Scientist: The target is the bacterial toxin HicA: MPRKLPQVSGDELLRALKRLGFVEQRQRGSHVHLKRLSDNRRLTVPIHKGKTIPPGTLRAILRDGELSVEDLIANL

The starting antibody Fv is: VH: EVQLQESGPSLVKPSQTLSLTCSVTGDSITSGFWNWIRKFPGNKLEYMGYIDYEGYTRYNPSLESRISITRDTSKNQYYLQLNSVTTEDTATYFCARIGTGLTIDYWGQGTTLTVSS VL: QAVVTQESALTTSPGETVTLTCRSSTGAIASHNIVNWVQEKPDHLFTGLIGGFLKRIPGVPARFSGSLIGDKAALTITGAQTEDEAIYFCALKGPNAWVFGGGTKLTVL

In silico complex, binder last:
């Protein structure tokens, strides 16, 4: 069984992604754009203060980053 | 302990389809990334592609027109198909897991496949 | 496409420290890069040693360590043992695939 997707804020996800090799490139409004320089993976993370990221959005971000749910959990 | 074991034919004729199975124990293929890697004569390794924990695939562009990776979660197995093989596809084929931290942590023992008339 | 280059062969002795290197044709290997080190022993026995972010894979002897030296990734064996005689590959994560080096044959005499 895959591990359950945690409820995380945009700020928590950003922190985890940086530990997983992503570098913040710019922020446009409520969206932060990141890139992993090693493989040119690009991610966009919505930041809405006080809100968790919707599960469907979080799954898409992990897939685009080639990251497992376990990767996220280990870096929270 | 996670274990991966390759199985399939050892000989395939040119123009046919190579089909291999990776049987996984000690972990579910619904977690992590499940890969195929091959080693040619002369110690050259080539990454082929993966199927991930949700069933999405990503392939080495060099093989994109010929490769298919699929899975059966009820059997905890994933599969390699390589179409239109030539003698240049002669290699030892390995299944491998990528776990947390972008780490290739478990390898199968490999299965040698020869493409010959 | 990246070409990943390693020493073809190195010789060391038991107890000595040896460093294997891994270089990319596309530029420096830096802290954001994802590099793995794997060991191959006879009859296609592959074992992961160092995973992403220079972390030793659990169960791997402490004498194996990964680092960055200049523009290259490095695998250091501190206090080599006779059973460390093997071929060592580095693997660099690229945009669409991992790219393996040609392997370094380490002889321990």
């Amino acid at each position: 069984m895959p591990r359950k997707l945690p409820q995380v804020s945009g700020d928590e996800l950003l922190r985890a992604l940086k530990r997983l090799g992503f570098v913040e490139q710019r922020q446009r409004g409520s969206h932060v754009h990141l890139k992993r320089l090693s493989d040119n993976r690009r991610l966009t993370v919505p930041i809405h203060k006080g809100k968790t990221i919707p599960p469907g959005t979080l799954r898409a971000i992990l897939r685009d980053g080639e990251l497992s749910v376990e990767d996220l959990i280990a870096n929270l | 302990e996670v274990q991966l074991q390759e199985s399939g034919p050892s000989l395939v004729k040119p123009s046919q389809t190579l089909s291999l199975t990776c049987s996984v124990t000690g972990d579910s293929i619904t977690s992590g990334f499940w890969n195929w890697i091959r080693k040619f004569p002369g110690n050259k390794l080539e990454y082929m592609g993966y199927i991930d924990y949700e069933g999405y695939t990503r392939y080495n562009p060099s093989l994109e027109s010929r490769i298919s990776i699929t899975r059966d979660t009820s059997k905890n197995q994933y599969y390699l198909q390589l179409n239109s093989v030539t003698t240049e596809d002669t290699a030892t084929y390995f299944c491998a897991r990528i776990g947390t931290g972008l780490t290739i942590d478990y390898w199968g023992q490999g299965t040698t496949l020869t493409v010959s008339s | 496409q990246a070409v990943v280059t390693q020493e073809s062969a190195l010789t060391t002795s038991p107890g000595e420290t040896v460093t294997l290197t891994c270089r990319s044709s596309t530029g420096a290997i830096a802290s954001h890069n994802i590099v793995n080190w794997v060991q191959e022993k006879p009859d296609h026995l592959f074992t992961g040693l160092i995973g992403g972010f220079l972390k030793r894979i659990p169960g791997v002897p402490a004498r194996f360590s990964g680092s960055l030296i200049g523009d290259k990734a490095a695998l250091t064996i501190t206090g080599a043992q006779t059973e460390d005689e093997a071929i060592y590959f580095c693997a660099l994560k690229g945009p669409n695939a991992w790219v393996f080096g040609g392997g370094t044959k380490l002889t321990v005499l």

Colleague: Every structure and every gain, loss or lack of change discussed here is computed, not measured.

Scientist: Numbering sequentially along each chain, what does light-chain p.Phe53Asn do?

Colleague: Predicted binding is about the same. The phenylalanine in CDR-L2 rests against target Leu20, whereas asparagine finds no lasting contact. That hydrophobic contact seems to contribute little. The starting design remains the parent sequence.

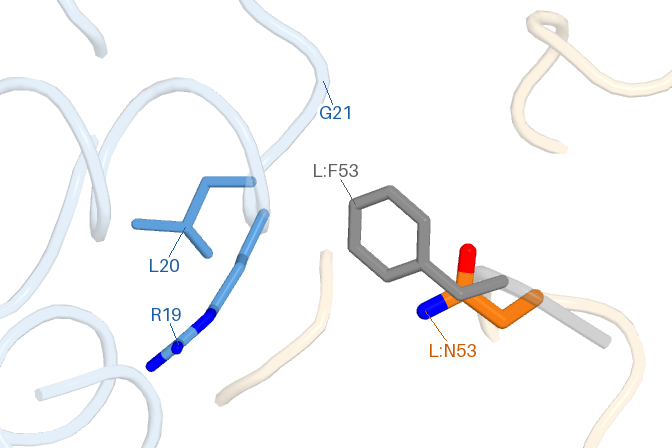
Light-chain p.Phe53Asn, with the old side chain in gray, the new one in orange, and target Arg19, Leu20 and Gly21 in blue. Here and below, any dashes link polar atoms that lie close in one sampled model; a bond that most other predictions lack is treated as absent in the text.

Scientist: What about heavy-chain p.Ser31Arg?

Colleague: This variant is a better predicted binder. In CDR-H1, serine only grazes target Glu70. Arginine lies against that glutamate and hydrogen-bonds to the backbone of target Met1, so its longer reach probably helps. Elsewhere, heavy-chain Arg58 gains a hydrogen bond to the backbone of target Arg63. The mutation joins the parent sequence.

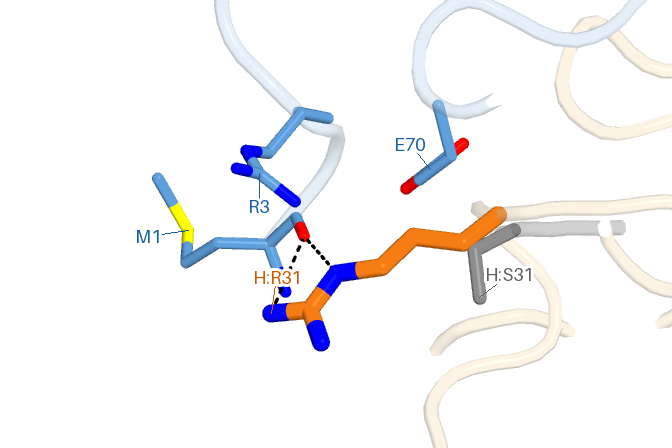
Heavy-chain p.Ser31Arg with target Met1, Arg3 and Glu70.

Scientist: How do heavy-chain p.Phe33Met and p.Tyr53Phe fare with light-chain p.Lys93Ala?

Colleague: Predicted binding is far weaker. In the parent sequence, heavy-chain Phe33 in CDR-H1 covers target Glu66, Leu67 and Ser68, and heavy-chain Tyr53 in CDR-H2 hydrogen-bonds to that leucine's backbone. Light-chain Lys93 in CDR-L3 forms salt bridges with target Asp39 and Glu66, although it also sits near target Arg36 and Arg41.

The mutations remove an aromatic ring, a hydroxyl and a positive charge, any of which could matter. The variant cannot be placed reliably on the target, so its contacts are unknown. It is dropped.

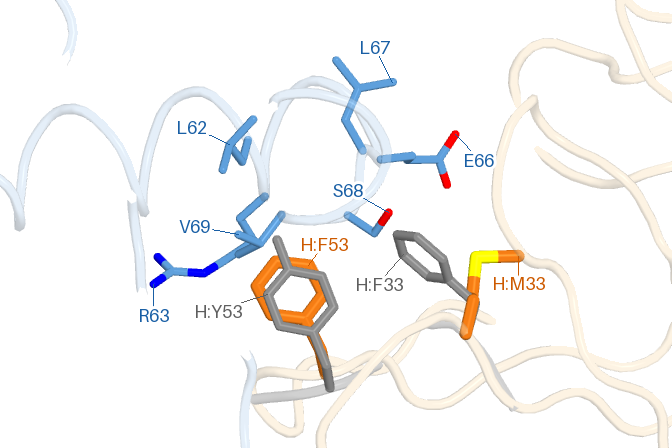
Heavy-chain p.Tyr53Phe and p.Phe33Met laid onto the parent sequence's pose, with target Leu62, Arg63 and Glu66 through Val69.

Scientist: And heavy-chain p.Glu54Tyr, p.Arg58His and p.Thr100Arg?

Colleague: The variant underperforms badly in silico. In CDR-H2, Glu54 gives up its salt bridge with target Arg63, and the tyrosine instead meets target Pro2 and Arg59. Histidine at 58 only brushes target Glu66, losing arginine's salt bridge to it and the hydrogen bond to target Arg63's backbone. In CDR-H3, Arg100 keeps threonine's contacts with target Glu70 and Asp71 and adds Ala74.

The lost charge pairs are a plausible cause, though no mutation is tested alone. The parent sequence stays.

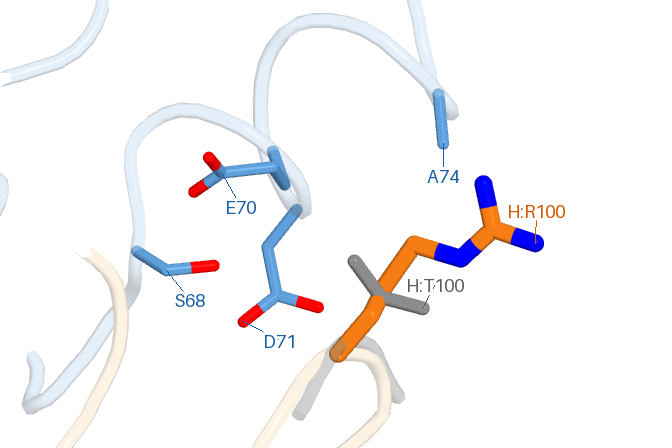
Heavy-chain p.Thr100Arg with target Ser68, Glu70, Asp71 and Ala74.

Scientist: What happens with heavy-chain p.Tyr53Thr plus light-chain p.Ile34Gln and p.Phe53Tyr?

Colleague: The modelled interaction gets much weaker. Heavy-chain Tyr53 lies against target Leu67 and Ser68 and bonds to the leucine's backbone, while the shorter threonine only skims target Ser68 and Glu70. Light-chain position 34 in CDR-L1 stays marginal, and light-chain Tyr53 trades packing against target Leu20 for a hydrogen bond to its backbone. Losing the heavy-chain tyrosine is the likeliest explanation, but the other mutations may contribute. None is kept.

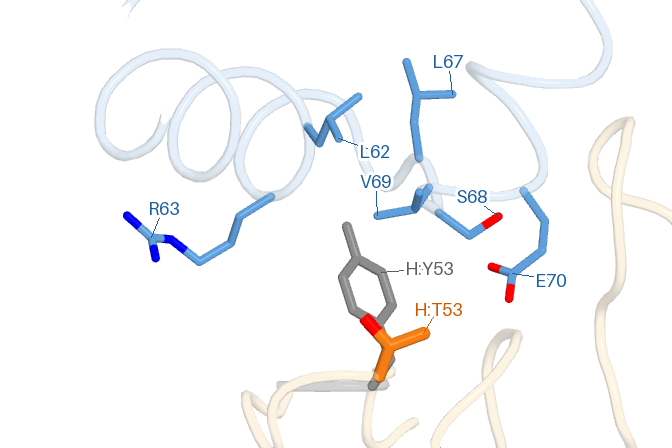
Heavy-chain p.Tyr53Thr with target Leu62, Arg63 and Leu67 through Glu70.

Scientist: What comes of heavy-chain p.Gly99Lys and p.Leu102Phe?

Colleague: Predicted binding is far stronger. Both sit in CDR-H3, where glycine scarcely reaches target Asp71 and leucine only grazes target Arg36 and Glu66. Lysine now lies along target Glu70 and uses its own backbone to hydrogen-bond to target Ser68. Phenylalanine settles against target Arg36 and Leu67. Heavy-chain Arg31 also shifts from target Glu70 to Pro2 and Arg3, despite the latter's like charge.

The larger side chains probably fill underused space, although their shares of the gain cannot be separated. This variant becomes the parent sequence.

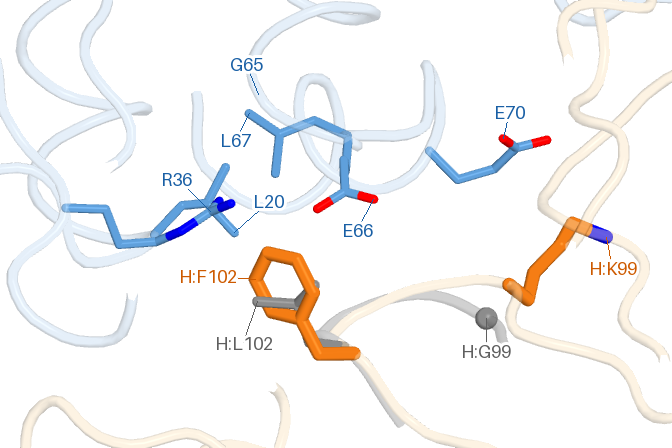
Heavy-chain p.Leu102Phe and p.Gly99Lys with target residues including Arg36, Glu66, Leu67 and Glu70.

Scientist: How about heavy-chain p.Lys99Tyr with light-chain p.Asn33Thr?

Colleague: That is a poorer predicted binder. Tyrosine keeps the backbone hydrogen bond to target Ser68 and the contact with target Glu70. In CDR-L1, threonine hardly meets target Ser38, just like asparagine. These contacts do not explain the decline. It may reflect the missing positive charge near target Glu70, or losses elsewhere: heavy-chain Arg31 no longer rests on target Pro2 and Arg3, nor light-chain His32 on target Leu37. The parent sequence is retained.

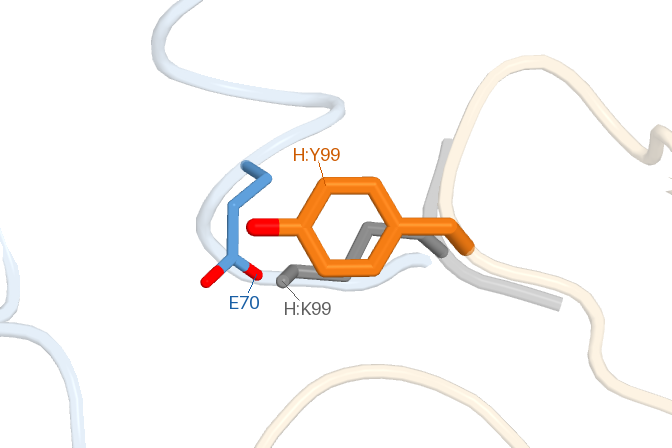
Heavy-chain p.Lys99Tyr with target Glu70.

Scientist: What does heavy-chain p.Glu54Asp do?

Colleague: The modelled interaction is essentially unchanged. In the current parent sequence, glutamate forms salt bridges with target Arg59 and Arg63. The shorter aspartate pairs only with target Arg59 and tucks against it. A negative charge near these helical arginines may matter more than the exact pairing. Glutamate stays.

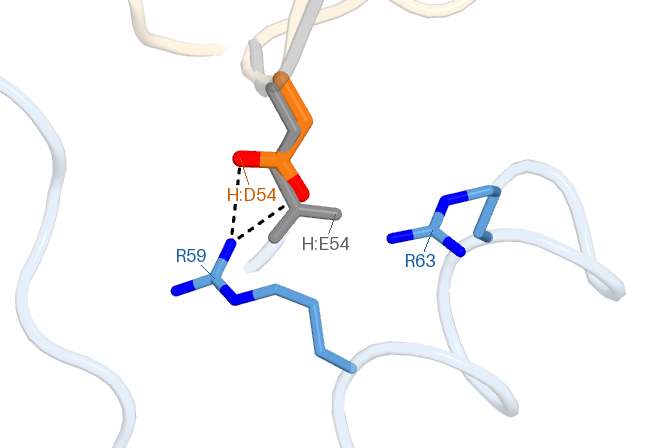
Heavy-chain p.Glu54Asp with target Arg59 and Arg63.

Scientist: And heavy-chain p.Ile98Arg and p.Thr103Ala with light-chain p.His32Tyr?

Colleague: This variant outperforms the parent sequence in silico. In CDR-H3, Ile98 has no stable contact, whereas arginine hydrogen-bonds to the backbone of target Glu66. Neither residue at heavy-chain position 103 engages the target steadily. In CDR-L1, tyrosine lies against target Leu37 and Ser38, as histidine does. Heavy-chain Tyr50 also gains packing against target Glu66, and light-chain Phe53 against target Gly21.

The new hydrogen bond is a reasonable explanation, but its effect is not isolated. All three mutations are carried forward.

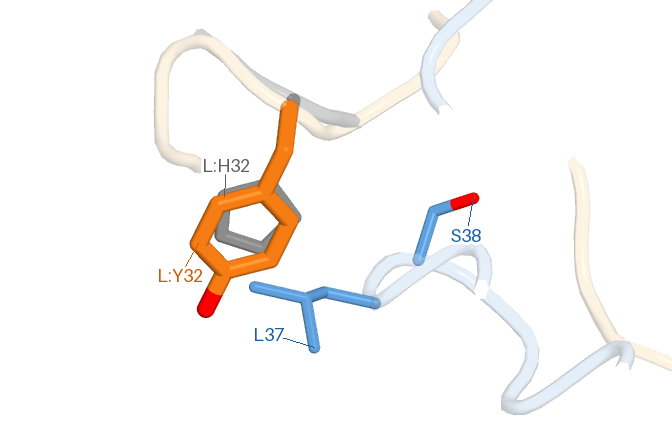
Light-chain p.His32Tyr with target Leu37 and Ser38.

Scientist: What is the effect of light-chain p.Asn33Tyr?

Colleague: Predicted binding holds level. Tyrosine rests against target Ser38, which asparagine only brushes, but fuller contact with this small loop residue apparently adds little. The parent sequence keeps asparagine.

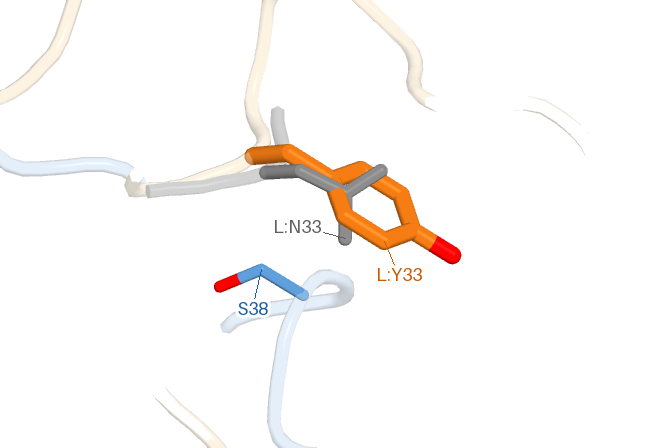
Light-chain p.Asn33Tyr with target Ser38.

Scientist: What about heavy-chain p.Ser28Asp, p.Phe33Leu and p.Gly101Val?

Colleague: The variant is a much poorer predicted binder. In CDR-H1, aspartate preserves serine's hydrogen bond to the backbone of target Met1, and in CDR-H3, valine preserves glycine's backbone bond to target Asp71. Leucine, however, reaches only target Ser68, where phenylalanine also covers Glu66 and Leu67. Heavy-chain Arg58 loses its salt bridge with target Glu66, and heavy-chain Thr100 its packing against target Glu70, though heavy-chain Arg98 gains a salt bridge with target Asp71.

This suggests that the flat ring supports the interface around target Glu66, without clearing the other mutations. All are discarded.

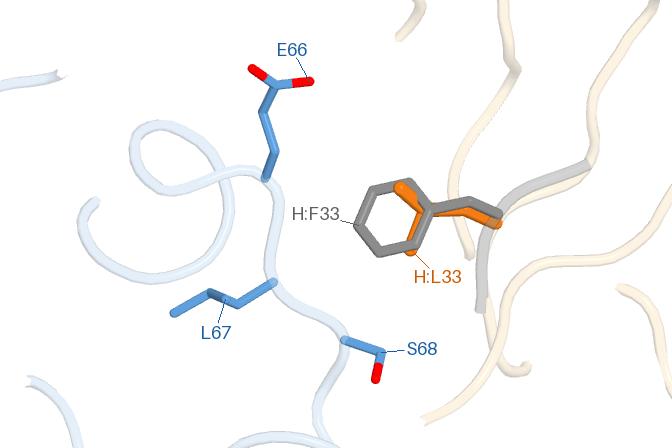
Heavy-chain p.Phe33Leu with target Glu66, Leu67 and Ser68.

Scientist: How does heavy-chain p.Ser28Val fare?

Colleague: It performs about equally in silico. Valine has no hydroxyl, loses serine's hydrogen bond to the backbone of target Met1 and makes only glancing contact there. That bond at the target's N-terminus appears dispensable. The parent sequence is unchanged.

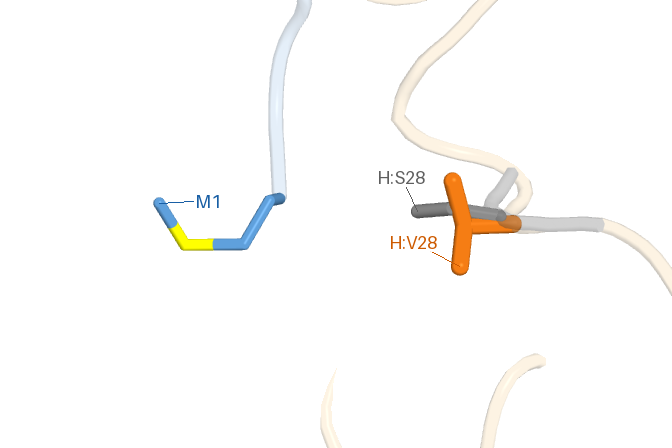
Heavy-chain p.Ser28Val with target Met1.

Scientist: And light-chain p.Asn33His?

Colleague: There is no appreciable change in predicted binding. Like tyrosine, histidine turns asparagine's faint contact with target Ser38 into closer packing, again suggesting that a ring gains little here. It is not adopted.

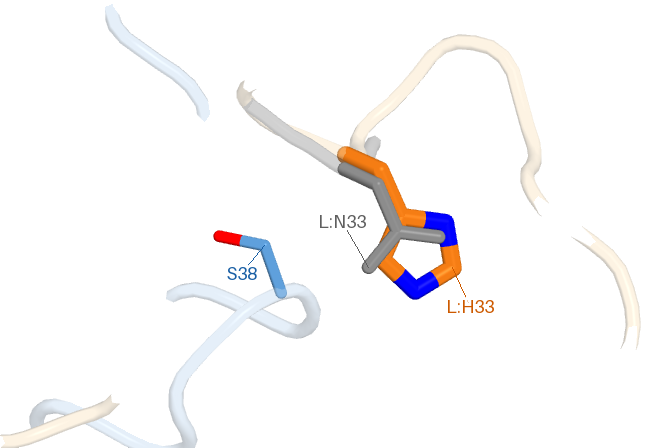
Light-chain p.Asn33His with target Ser38.

Scientist: What happens with heavy-chain p.Ser28Trp?

Colleague: The modelled interaction stays about as strong. Tryptophan leans on target Met1 in place of serine's hydrogen bond, and heavy-chain Lys99 comes near the like-charged target Arg3. Together with the valine result, this suggests a position tolerant of very different sizes. Serine remains.

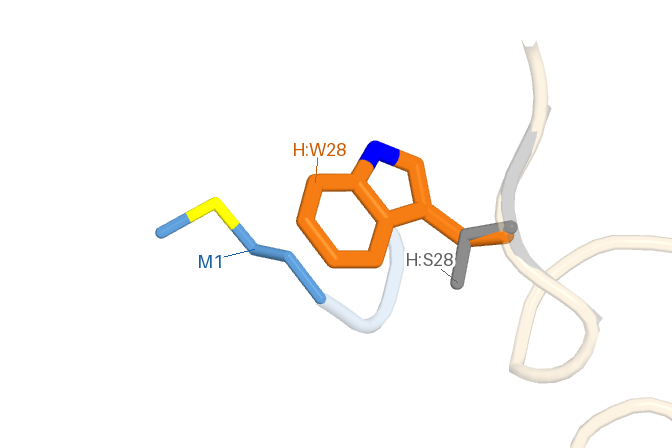
Heavy-chain p.Ser28Trp with target Met1.

Scientist: What do light-chain p.Ile34Phe and p.Phe53Tyr do together?

Colleague: They give a comparable predicted binder. Phenylalanine at 34 presses against target Arg36 and Ser38, which isoleucine only skims. Tyrosine at 53 keeps the contact with target Leu20 and hydrogen-bonds to its backbone, but no longer rests on target Gly21. Heavy-chain Phe102 also gains contact with target Glu66. The contacts do not explain why these additions bring no benefit. The parent sequence stands.

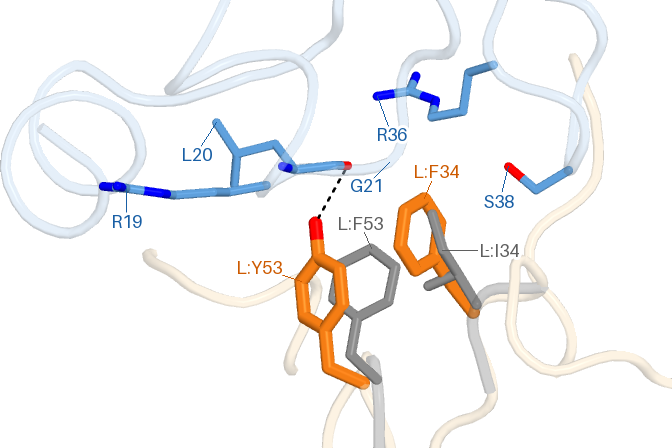
Light-chain p.Phe53Tyr and p.Ile34Phe with target Arg19, Leu20, Gly21, Arg36 and Ser38.

Scientist: Which design is best overall?

Colleague: The one carrying heavy-chain p.Ser31Arg, p.Ile98Arg, p.Gly99Lys, p.Leu102Phe and p.Thr103Ala with light-chain p.His32Tyr. Its predicted binding is far stronger than the starting design's, and its interface is modelled with confidence.

Its sequence is: VH: EVQLQESGPSLVKPSQTLSLTCSVTGDSITRGFWNWIRKFPGNKLEYMGYIDYEGYTRYNPSLESRISITRDTSKNQYYLQLNSVTTEDTATYFCARRKTGFAIDYWGQGTTLTVSS VL: QAVVTQESALTTSPGETVTLTCRSSTGAIASYNIVNWVQEKPDHLFTGLIGGFLKRIPGVPARFSGSLIGDKAALTITGAQTEDEAIYFCALKGPNAWVFGGGTKLTVL

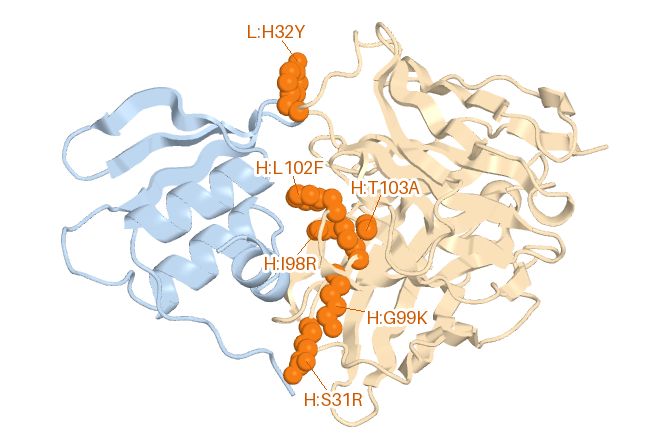
The whole final complex, with the target in pale blue, the binder in pale orange and side chains that differ from the start as orange spheres.

Scientist: So what does HicA want from a binder?

Colleague: The predictions favor a close fit along target Glu66 through Asp71, with hydrogen bonds to the backbone as well as side-chain contacts. On the heavy chain, that means aromatic rings at 33 and 102, and tyrosine at 53 to reach target Leu67's backbone. They also favor long, basic side chains at heavy-chain 31, 98 and 99, though only Arg31 is tested alone.

Around this core, the favored designs match charges: an acid at heavy-chain 54 faces target Arg59 or Arg63, while heavy-chain Arg58 and light-chain Lys93 pair with target Glu66. The substitutions tried at heavy-chain 28 and light-chain 33, 34 and 53 bring no predicted gain. Judging from the combined mutations, the predictions argue against giving up the ring at heavy-chain 33, the tyrosine at heavy-chain 53, the lysine at heavy-chain 99 or those complementary charges.